Researcher: How does a nanobody grip a surface of exposed, greasy helix side chains bordered by charged ones? The target is a resolvase/invertase-type recombinase catalytic domain-containing protein from Erysipelotrichales.

Target: MKNSLKVWIHCRVSNEHERYLLNYQKKKLLHLVNHSNLRVIGISSEVSKGTNPHSREISTMKTYAKRKEIDAILVYDPTRILVYDDMFAEFKMYCEMNDVVVISLQEIETSFQSFMLSK

Starting nanobody: EVQLAESGGGLVEPGGSLRLSCAASGRGFFLIAMGWGRQAPGKQRELVATISVDGETIYVDSVKGRFTISRDNAKNTVYLQMNSLKPEDTAVYYCNALSASASRGISVSWGQGTQVTVSS

Structure prediction before any mutation:
């Protein structure tokens, strides 16, 4: 039986001073989802440096991906998951091996602009 | 992978109207944008109308005010309402989609096309 894509939303800021930006990220991502045929399975938020690939939030997303309970993870930009490129690449590869696409609002906007410039 | 199915083309007199439809299907994809391109005989394919995932619409100048793109998210279907048709609108109209998937990353898909002919 075919259903709407099951989506996880993740938000992160680096310090408590920036905590108010979690709501900004969440609103932007929910706006995208509300204009799409998507189903939100969960939303996670954290205040952390983004340098721990074993954080509770990262581990939760990996568990949902392994169990096939989500189809996609949406973030504002890739550094919301993990700030180091090699760590993010490893996380993304893990998700993709479990048929979960990891995509950011930044990538969506960039790819759309490129698409409109080509034929 | 994404599969696109167009319908609604045909023959119409100048000043007439047509409504094109395109349904996207498949598994494991996120749609970033859907839209329409067209290719007239002897010309290069051009983008005609696009609707993004957040609902923004963009049109090529030659169709602004005459064509309207809309979307039915429940069906993953886009429509192109074509009014005040002119002979220069004669072309094969192709549905297109920009999507993301775990297996293919970000990619563009095109449909098989539907003929629109505007002639007196």
């Amino acid at each position: 039986m075919k259903n709407s894509l099951k989506v996880w939303i993740h938000c992160r800021v680096s310090n408590e001073h920036e905590r108010y930006l979690l709501n900004y990220q969440k609103k932007k991502l929910l706006h995208l989802v509300n204009h799409s045929n998507l189903r939100v399975i969960g939303i996670s938020s954290e205040v952390s440096k983004g340098t721990n690939p074993h954080s509770r939030e990262i581990s939760t997303m990996k568990t949902y991906a392994k169990r096939k309970e989500i189809d996609a993870i949406l973030v504002y930009d890739p550094t919301r998951i993990l700030v180091y490129d090699d760590m993010f690449a490893e996380f993304k590869m893990y998700c993709e091996m479990n048929d979960v696409v990891v995509i950011s609002l930044q990538e969506i906007e960039t790819s759309f602009q490129s698409f409109m410039l080509s034929k | 992978e994404v599969q696109l199915a167009e319908s609604g083309g045909g023959l119409v007199e100048p000043g007439g109207s047509l409504r094109l439809s395109c349904a996207a299907s498949g598994r494991g994809f996120f749609l970033i944008a859907m839209g329409w391109g067209r290719q007239a005989p002897g010309k290069q394919r051009e983008l005609v109308a696009t609707i993004s995932v957040d609902g923004e619409t963009i049109y090529v100048d030659s169709v602004k005010g005459r064509f309207t793109i809309s979307r039915d998210n429940a069906k993953n279907t886009v429509y192109l309402q074509m009014n005040s048709l002119k002979p220069e609108d004669t072309a094969v109209y192709y549905c297109n989609a920009l999507s993301a998937s775990a297996s293919r990353g970000i990619s563009v898909s095109w449909g098989q096309g539907t003929q629109v002919t505007v002639s007196s």

Modeller: All structures and outcomes here are computed, not measured, and real binding may differ. Each variant makes swaps in the parent, the best binder so far, and is compared with it.

Researcher: In the binder's CDR1 loop, Ile32 touches target Ile103 and Ile108, and Ala33 touches target Phe112. Gain, loss or no change from Ile32Ser with Ala33Pro?

Modeller: A large predicted loss. Pro33 keeps its contact, but Ser32 has no steady partner and the binder shifts. Lost hydrophobic contact or proline's backbone constraint could be responsible.

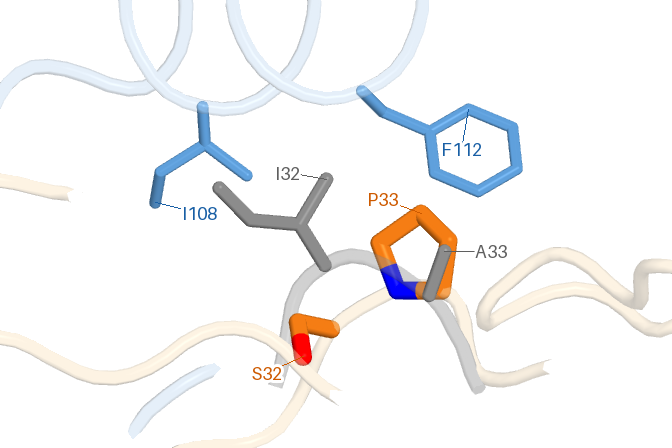
Ile32Ser and Ala33Pro near target Ile108 and Phe112, with the old binder overlaid on the new pose, old side chains gray, new ones orange and target residues blue. Only one of the repeated predictions is pictured each time, with dashes for its possible hydrogen bonds; the description keeps to bonds found in a majority of the models.

Researcher: Is Ile32Ala alone, beside those two target isoleucines, better, worse or the same as the parent?

Modeller: Worse, in the prediction. Ala32 only grazes target Ile108, suggesting that a methyl group is too short to cover this patch.

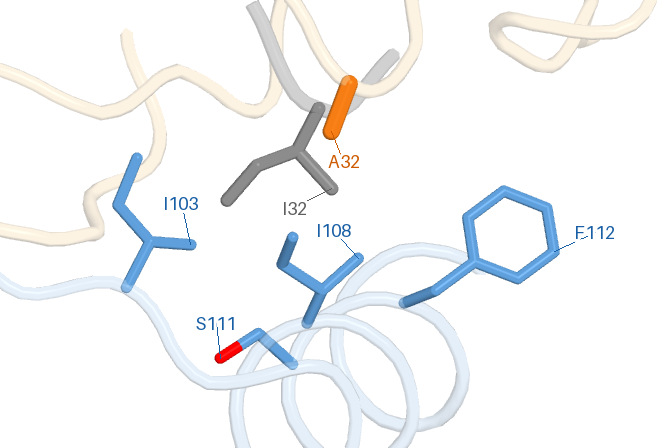
Ile32Ala near target Ile103, Ile108, Ser111 and Phe112.

Researcher: Binder Phe30 sits among target Leu32, Leu38, Ile103 and Ile108. Ile58 in CDR2 touches target Phe112 and Met116, while Asn96 in CDR3 grazes target Phe115. Do Phe30Tyr, Ile58Leu and Asn96Thr make a better binder?

Modeller: No, a worse one is predicted. Tyr30 hydrogen-bonds to target Ser36 but leaves both isoleucines, Leu58 keeps only Met116, and Thr96 meets Phe115. The hydroxyl may redirect the ring, though no swap is isolated.

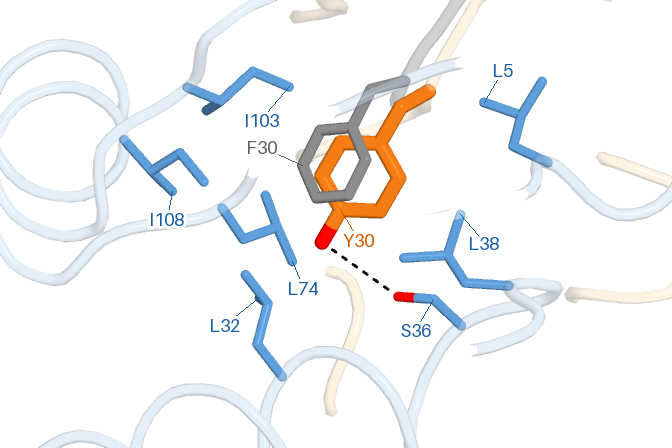
Phe30Tyr among target Leu32, Ser36, Leu38, Ile103 and Ile108.

Researcher: Does Ile58Ser, replacing the side chain against target Phe112 and Met116, represent an improvement?

Modeller: No; predicted binding is about the same. Ser58 retains only Met116, so bulk here seems dispensable.

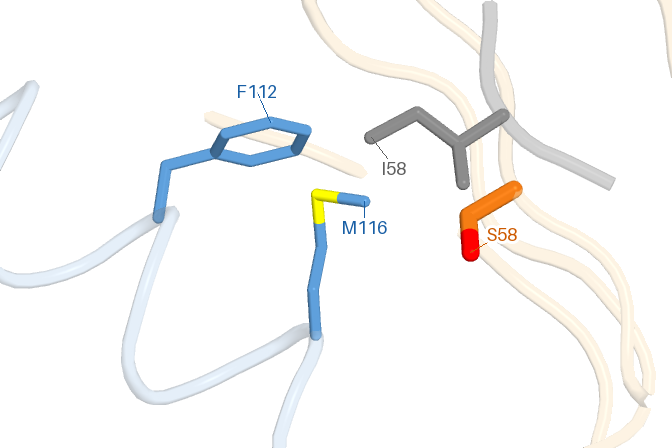
Ile58Ser beside target Phe112 and Met116.

Researcher: Binder Ala33 rests on target Phe112, and Asn96 skims target Phe115. Does Ala33Trp with Asn96Ile cost us anything?

Modeller: Yes, much predicted binding is lost. Both new residues contact those rings, but the binder shifts and its Phe30 leaves target Ile108. Tryptophan may be too large here.

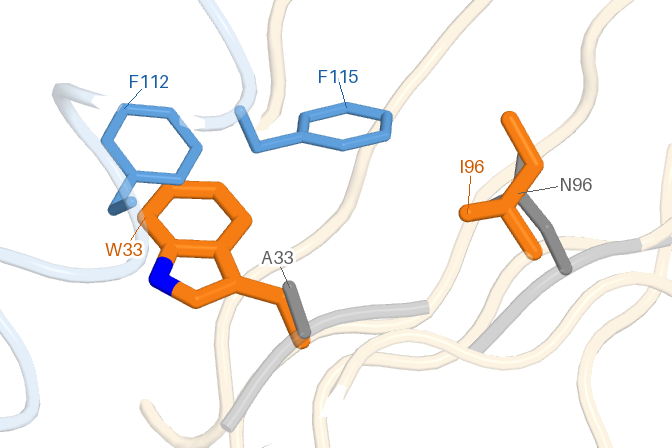
Ala33Trp and Asn96Ile beside target Phe112 and Phe115.

Researcher: Ser52 in CDR2 touches target Phe112, and Ala102 in CDR3 touches target Glu96 and Asp99. Tell me whether Ser52Tyr with Ala102Asp affects binding.

Modeller: It seems to: predicted binding weakens sharply, and no reliable arrangement emerges. Aspartate might repel the target's acids, or tyrosine might crowd Phe112.

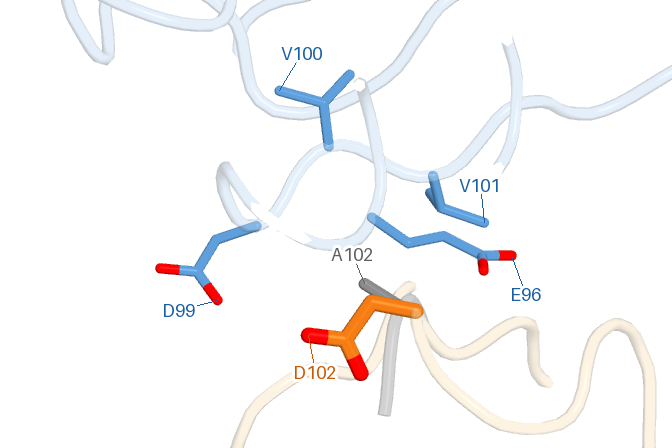
Ala102Asp near target Glu96, Asp99, Val100 and Val101.

Researcher: Thr50 in CDR2 touches target Phe112 and Met116. In CDR3, Ser101 grazes target Val101, and Ala102 faces those acids. Gain, loss or no change from Thr50Tyr, Ser101Met and Ala102Arg?

Modeller: A large computed loss. Arg102 forms a salt bridge with target Asp71, Met101 remains peripheral, and Tyr50 trades its partners for target Phe115. The charge pair apparently cannot offset the disturbed packing.

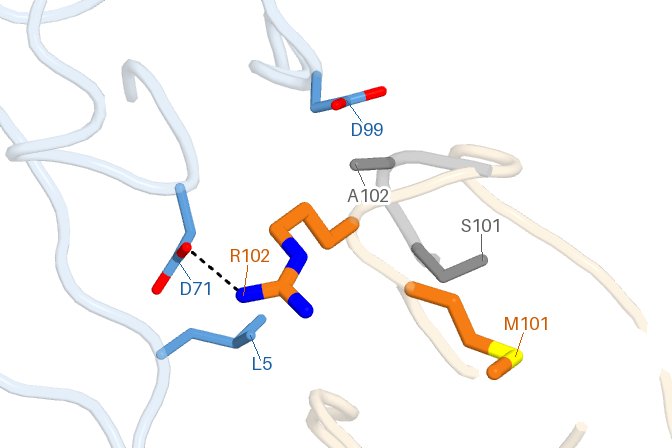
Ala102Arg and Ser101Met near target Leu5, Asp71 and Asp99, with the old binder overlaid on the new pose.

Researcher: In CDR1, Phe29 brushes target Leu5 and Phe30 occupies its hydrophobic patch, while binder Ala102 still meets the acids. Is Phe29Tyr with Phe30Leu and Ala102Gly better, worse or the same?

Modeller: Worse, as modelled. Tyr29 stays marginal, Leu30 keeps only target Leu38, and Gly102 hardly reaches the target. Thinner packing or a more flexible CDR3 may contribute.

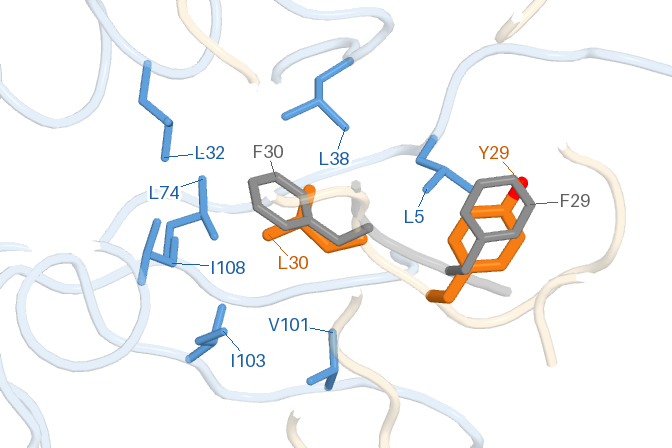
Phe30Leu and Phe29Tyr near target Leu5, Leu32, Leu38 and Ile108.

Researcher: Val53 in CDR2 touches target Leu32, and Leu98 in CDR3 touches target Ser111 and Phe115. Do Val53Leu and Leu98Lys make a better binder?

Modeller: No, a far worse one is predicted, with no dependable placement on the target. Burying lysine's charge against Phe115 is a plausible cause.

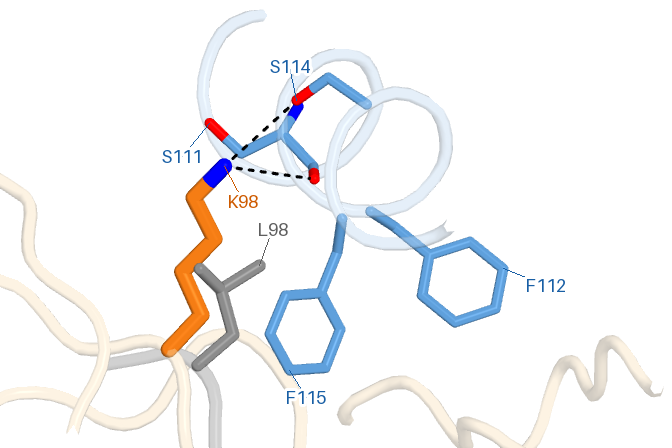
Leu98Lys near target Ser111, Phe112 and Phe115.

Researcher: Arg27 in CDR1 has no steady partner, and Val108 in CDR3 touches target Phe115. Does Arg27Asp with Val108Arg represent an improvement?

Modeller: No, a large predicted regression. Asp27 stays unpaired and Arg108 keeps Phe115, but framework Asn73 loses target Ser36 and Asn37. Arginine may be unwelcome near target Lys119.

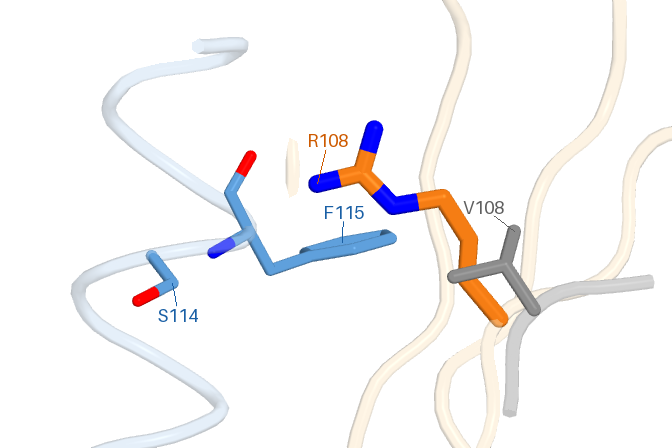
Val108Arg beside target Ser114 and Phe115.

Researcher: Asp54 in CDR2 only skims target His31 and His35. Does Asp54Phe cost us anything?

Modeller: No, it gains predicted binding and becomes the parent. Phe54 lies against target His31, Leu32 and Leu105. Its ring probably buries surface that a charged, water-loving aspartate covers poorly.

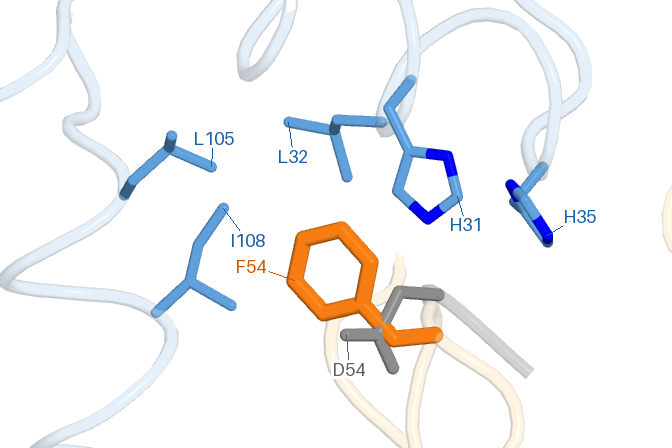
Asp54Phe among target His31, Leu32, His35 and Leu105.

Researcher: Binder Ala33 and Val108 touch target Phe112 and Phe115, respectively. Tell me whether Ala33Val with Val108Glu affects binding.

Modeller: It seems to: modelled binding weakens. Val33 reaches both rings, and Glu108 keeps Phe115 while forming a salt bridge with target Lys119. These added contacts don't explain the loss.

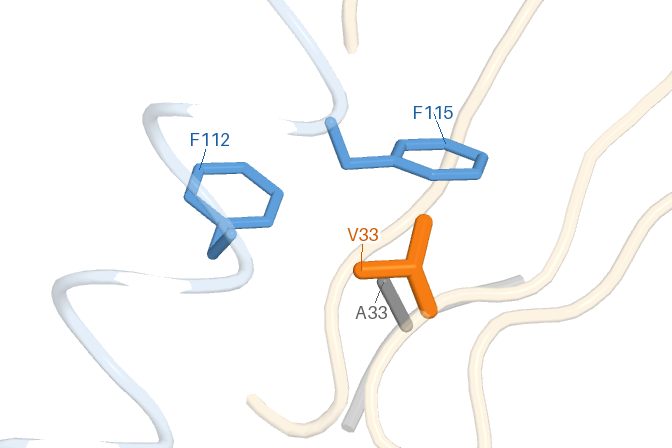
Ala33Val beside target Phe112 and Phe115.

Researcher: Binder Ser52 touches target Phe112, Ile58 spans that ring and target Met116, and Ser101 grazes target Val101. Gain, loss or no change from Ser52Thr, Ile58Leu and Ser101Ala?

Modeller: A large predicted loss. Thr52 and Ala101 keep the old contacts, while Leu58 drops Phe112. Ser58 drops it without penalty, so the cause is unclear.

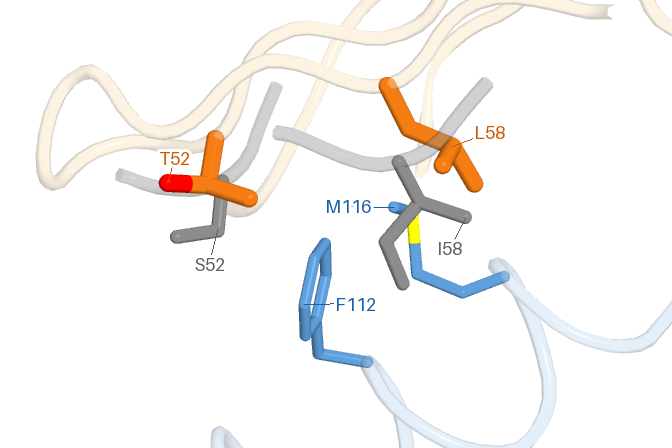
Ile58Leu and Ser52Thr beside target Phe112 and Met116.

Researcher: Ala100 in CDR3 brushes target Val101 and Ile103. Is Ala100Leu better, worse or the same?

Modeller: About the same by prediction, so the parent stays. Leu100 reaches target Leu5 and Ile103, but binder Phe30 and Val53 lose target Ile108 and Leu32, respectively. The changes may cancel.

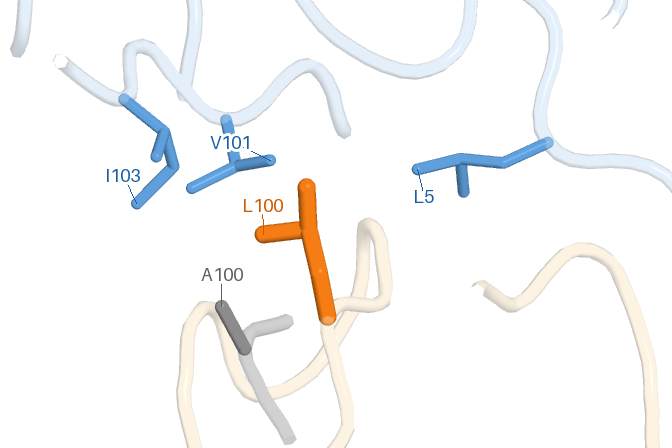
Ala100Leu near target Leu5, Val101 and Ile103.

Researcher: Binder Leu98 rests against target Ser111 and Phe115. Does Leu98Met make a better binder?

Modeller: No, a worse one is expected. Met98 keeps both and adds target Phe112, though contacts slip elsewhere. Leucine's branched, less flexible shape may fit better.

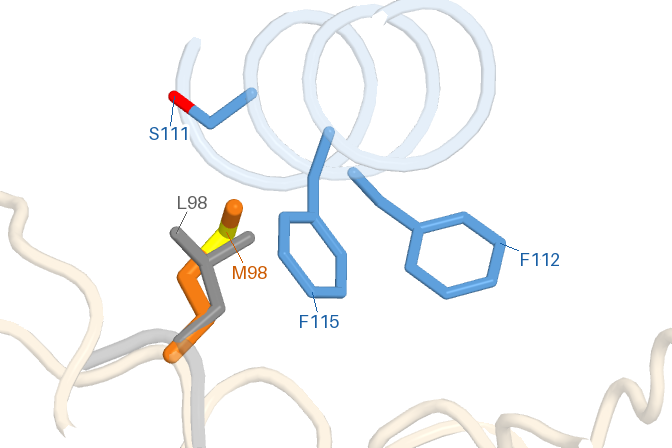
Leu98Met beside target Ser111, Phe112 and Phe115.

Researcher: Does Ser52Thr alone, at the contact with target Phe112, represent an improvement?

Modeller: No; computed binding is neither better nor worse. Thr52 keeps that contact, so this swap alone seems insufficient to explain the loss alongside Ile58Leu and Ser101Ala.

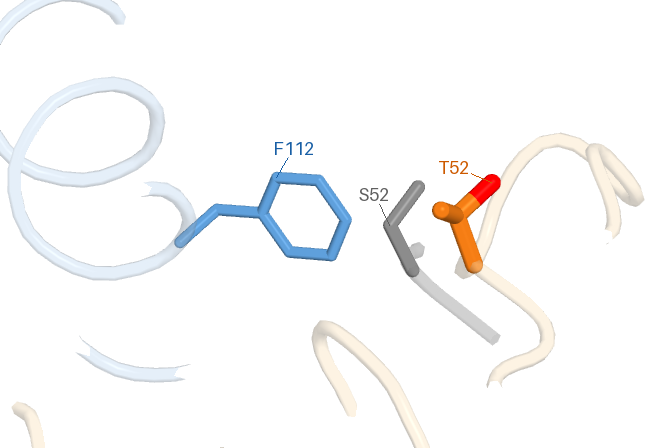
Ser52Thr beside target Phe112.

Researcher: In this parent, Phe29 grazes target Leu5, and Phe30 touches target Leu5, Leu32, Leu38 and Ile108. Does Phe29Leu with Phe30Ile cost us anything?

Modeller: No, predicted binding rises, and both swaps carry forward. Leu29 stays marginal and Ile30 touches only target Val101, but binder Leu98 gains target Phe112, and binder Ile106 gains target Ile103 and Glu107. Reshaping CDR1 may let CDR3 settle closer.

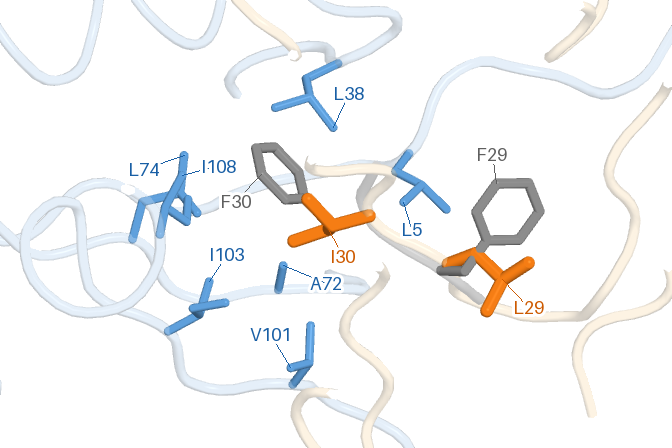
Phe30Ile and Phe29Leu near target Leu5, Leu38, Val101 and Ile103.

Researcher: Binder Ser52, Val53 and Val108 touch target Phe112, Leu32 and Phe115, respectively. Tell me whether Ser52Asn, Val53Tyr and Val108Glu affect binding.

Modeller: They seem to: predicted binding improves, and all three are kept. Those contacts persist, Tyr53 adds target Ile108, Glu109 and Phe112, and Glu108 pairs with target Lys119. Tyrosine plausibly bridges two helical patches, but no variant isolates its share.

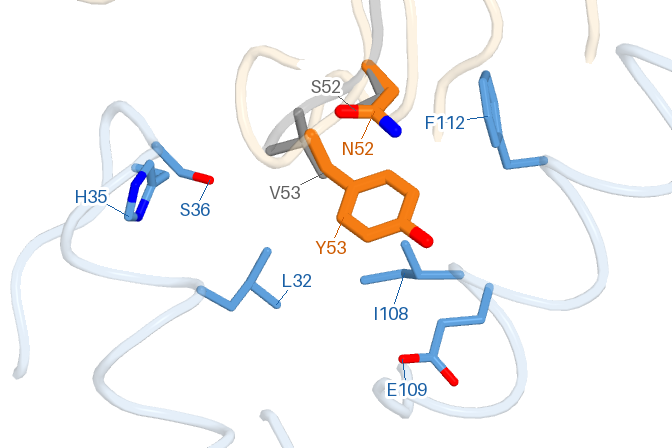
Val53Tyr and Ser52Asn among target Leu32, Ile108, Glu109 and Phe112.

Researcher: Which design is best overall?

Modeller: The one carrying Phe29Leu, Phe30Ile, Ser52Asn, Val53Tyr, Asp54Phe and Val108Glu. It is predicted to bind far better than the start, with a confidently modelled interface.

Final nanobody: EVQLAESGGGLVEPGGSLRLSCAASGRGLILIAMGWGRQAPGKQRELVATINYFGETIYVDSVKGRFTISRDNAKNTVYLQMNSLKPEDTAVYYCNALSASASRGISESWGQGTQVTVSS

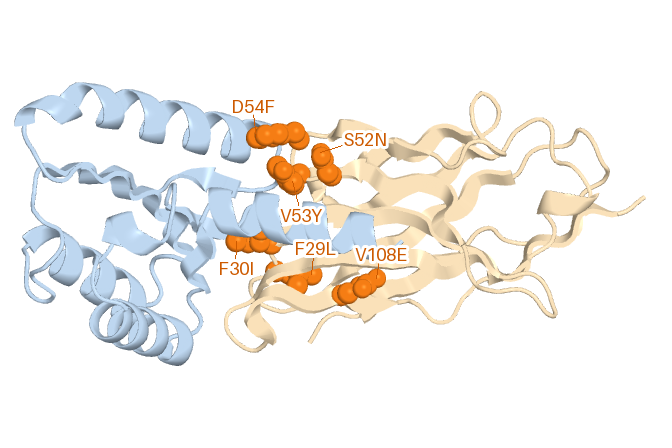
The final complex, with the target pale blue, the binder pale orange and side chains that differ from the start as orange spheres.

Researcher: What does this target want from a binder?

Modeller: The predictions favor well-fitted hydrophobic cover for its helices. In CDR2, that means aromatics: Phe54 against target His31, Leu32 and His35, the only gain traced to a single swap, and probably Tyr53 between target Leu32 and Phe112. They also favor branched aliphatics, with binder Ile32 on target Ile108 and binder Leu98 on target Phe115, while small Ala33 and Thr50 in the binder accommodate target Phe112.

Polar contacts line the rim. Framework Arg71 and Asn73 hydrogen-bond to the backbone of target His35, and binder Arg27 and Glu108 pair with target Asp99 and Lys119, though a salt bridge guarantees no gain.

The predictions discourage shrinking binder Ile32 or replacing Leu98, even with methionine. Less certainly, since those swaps come in groups, they discourage enlarging binder Ala33 or Thr50, placing charge at its positions 98 or 102, and putting arginine at 108.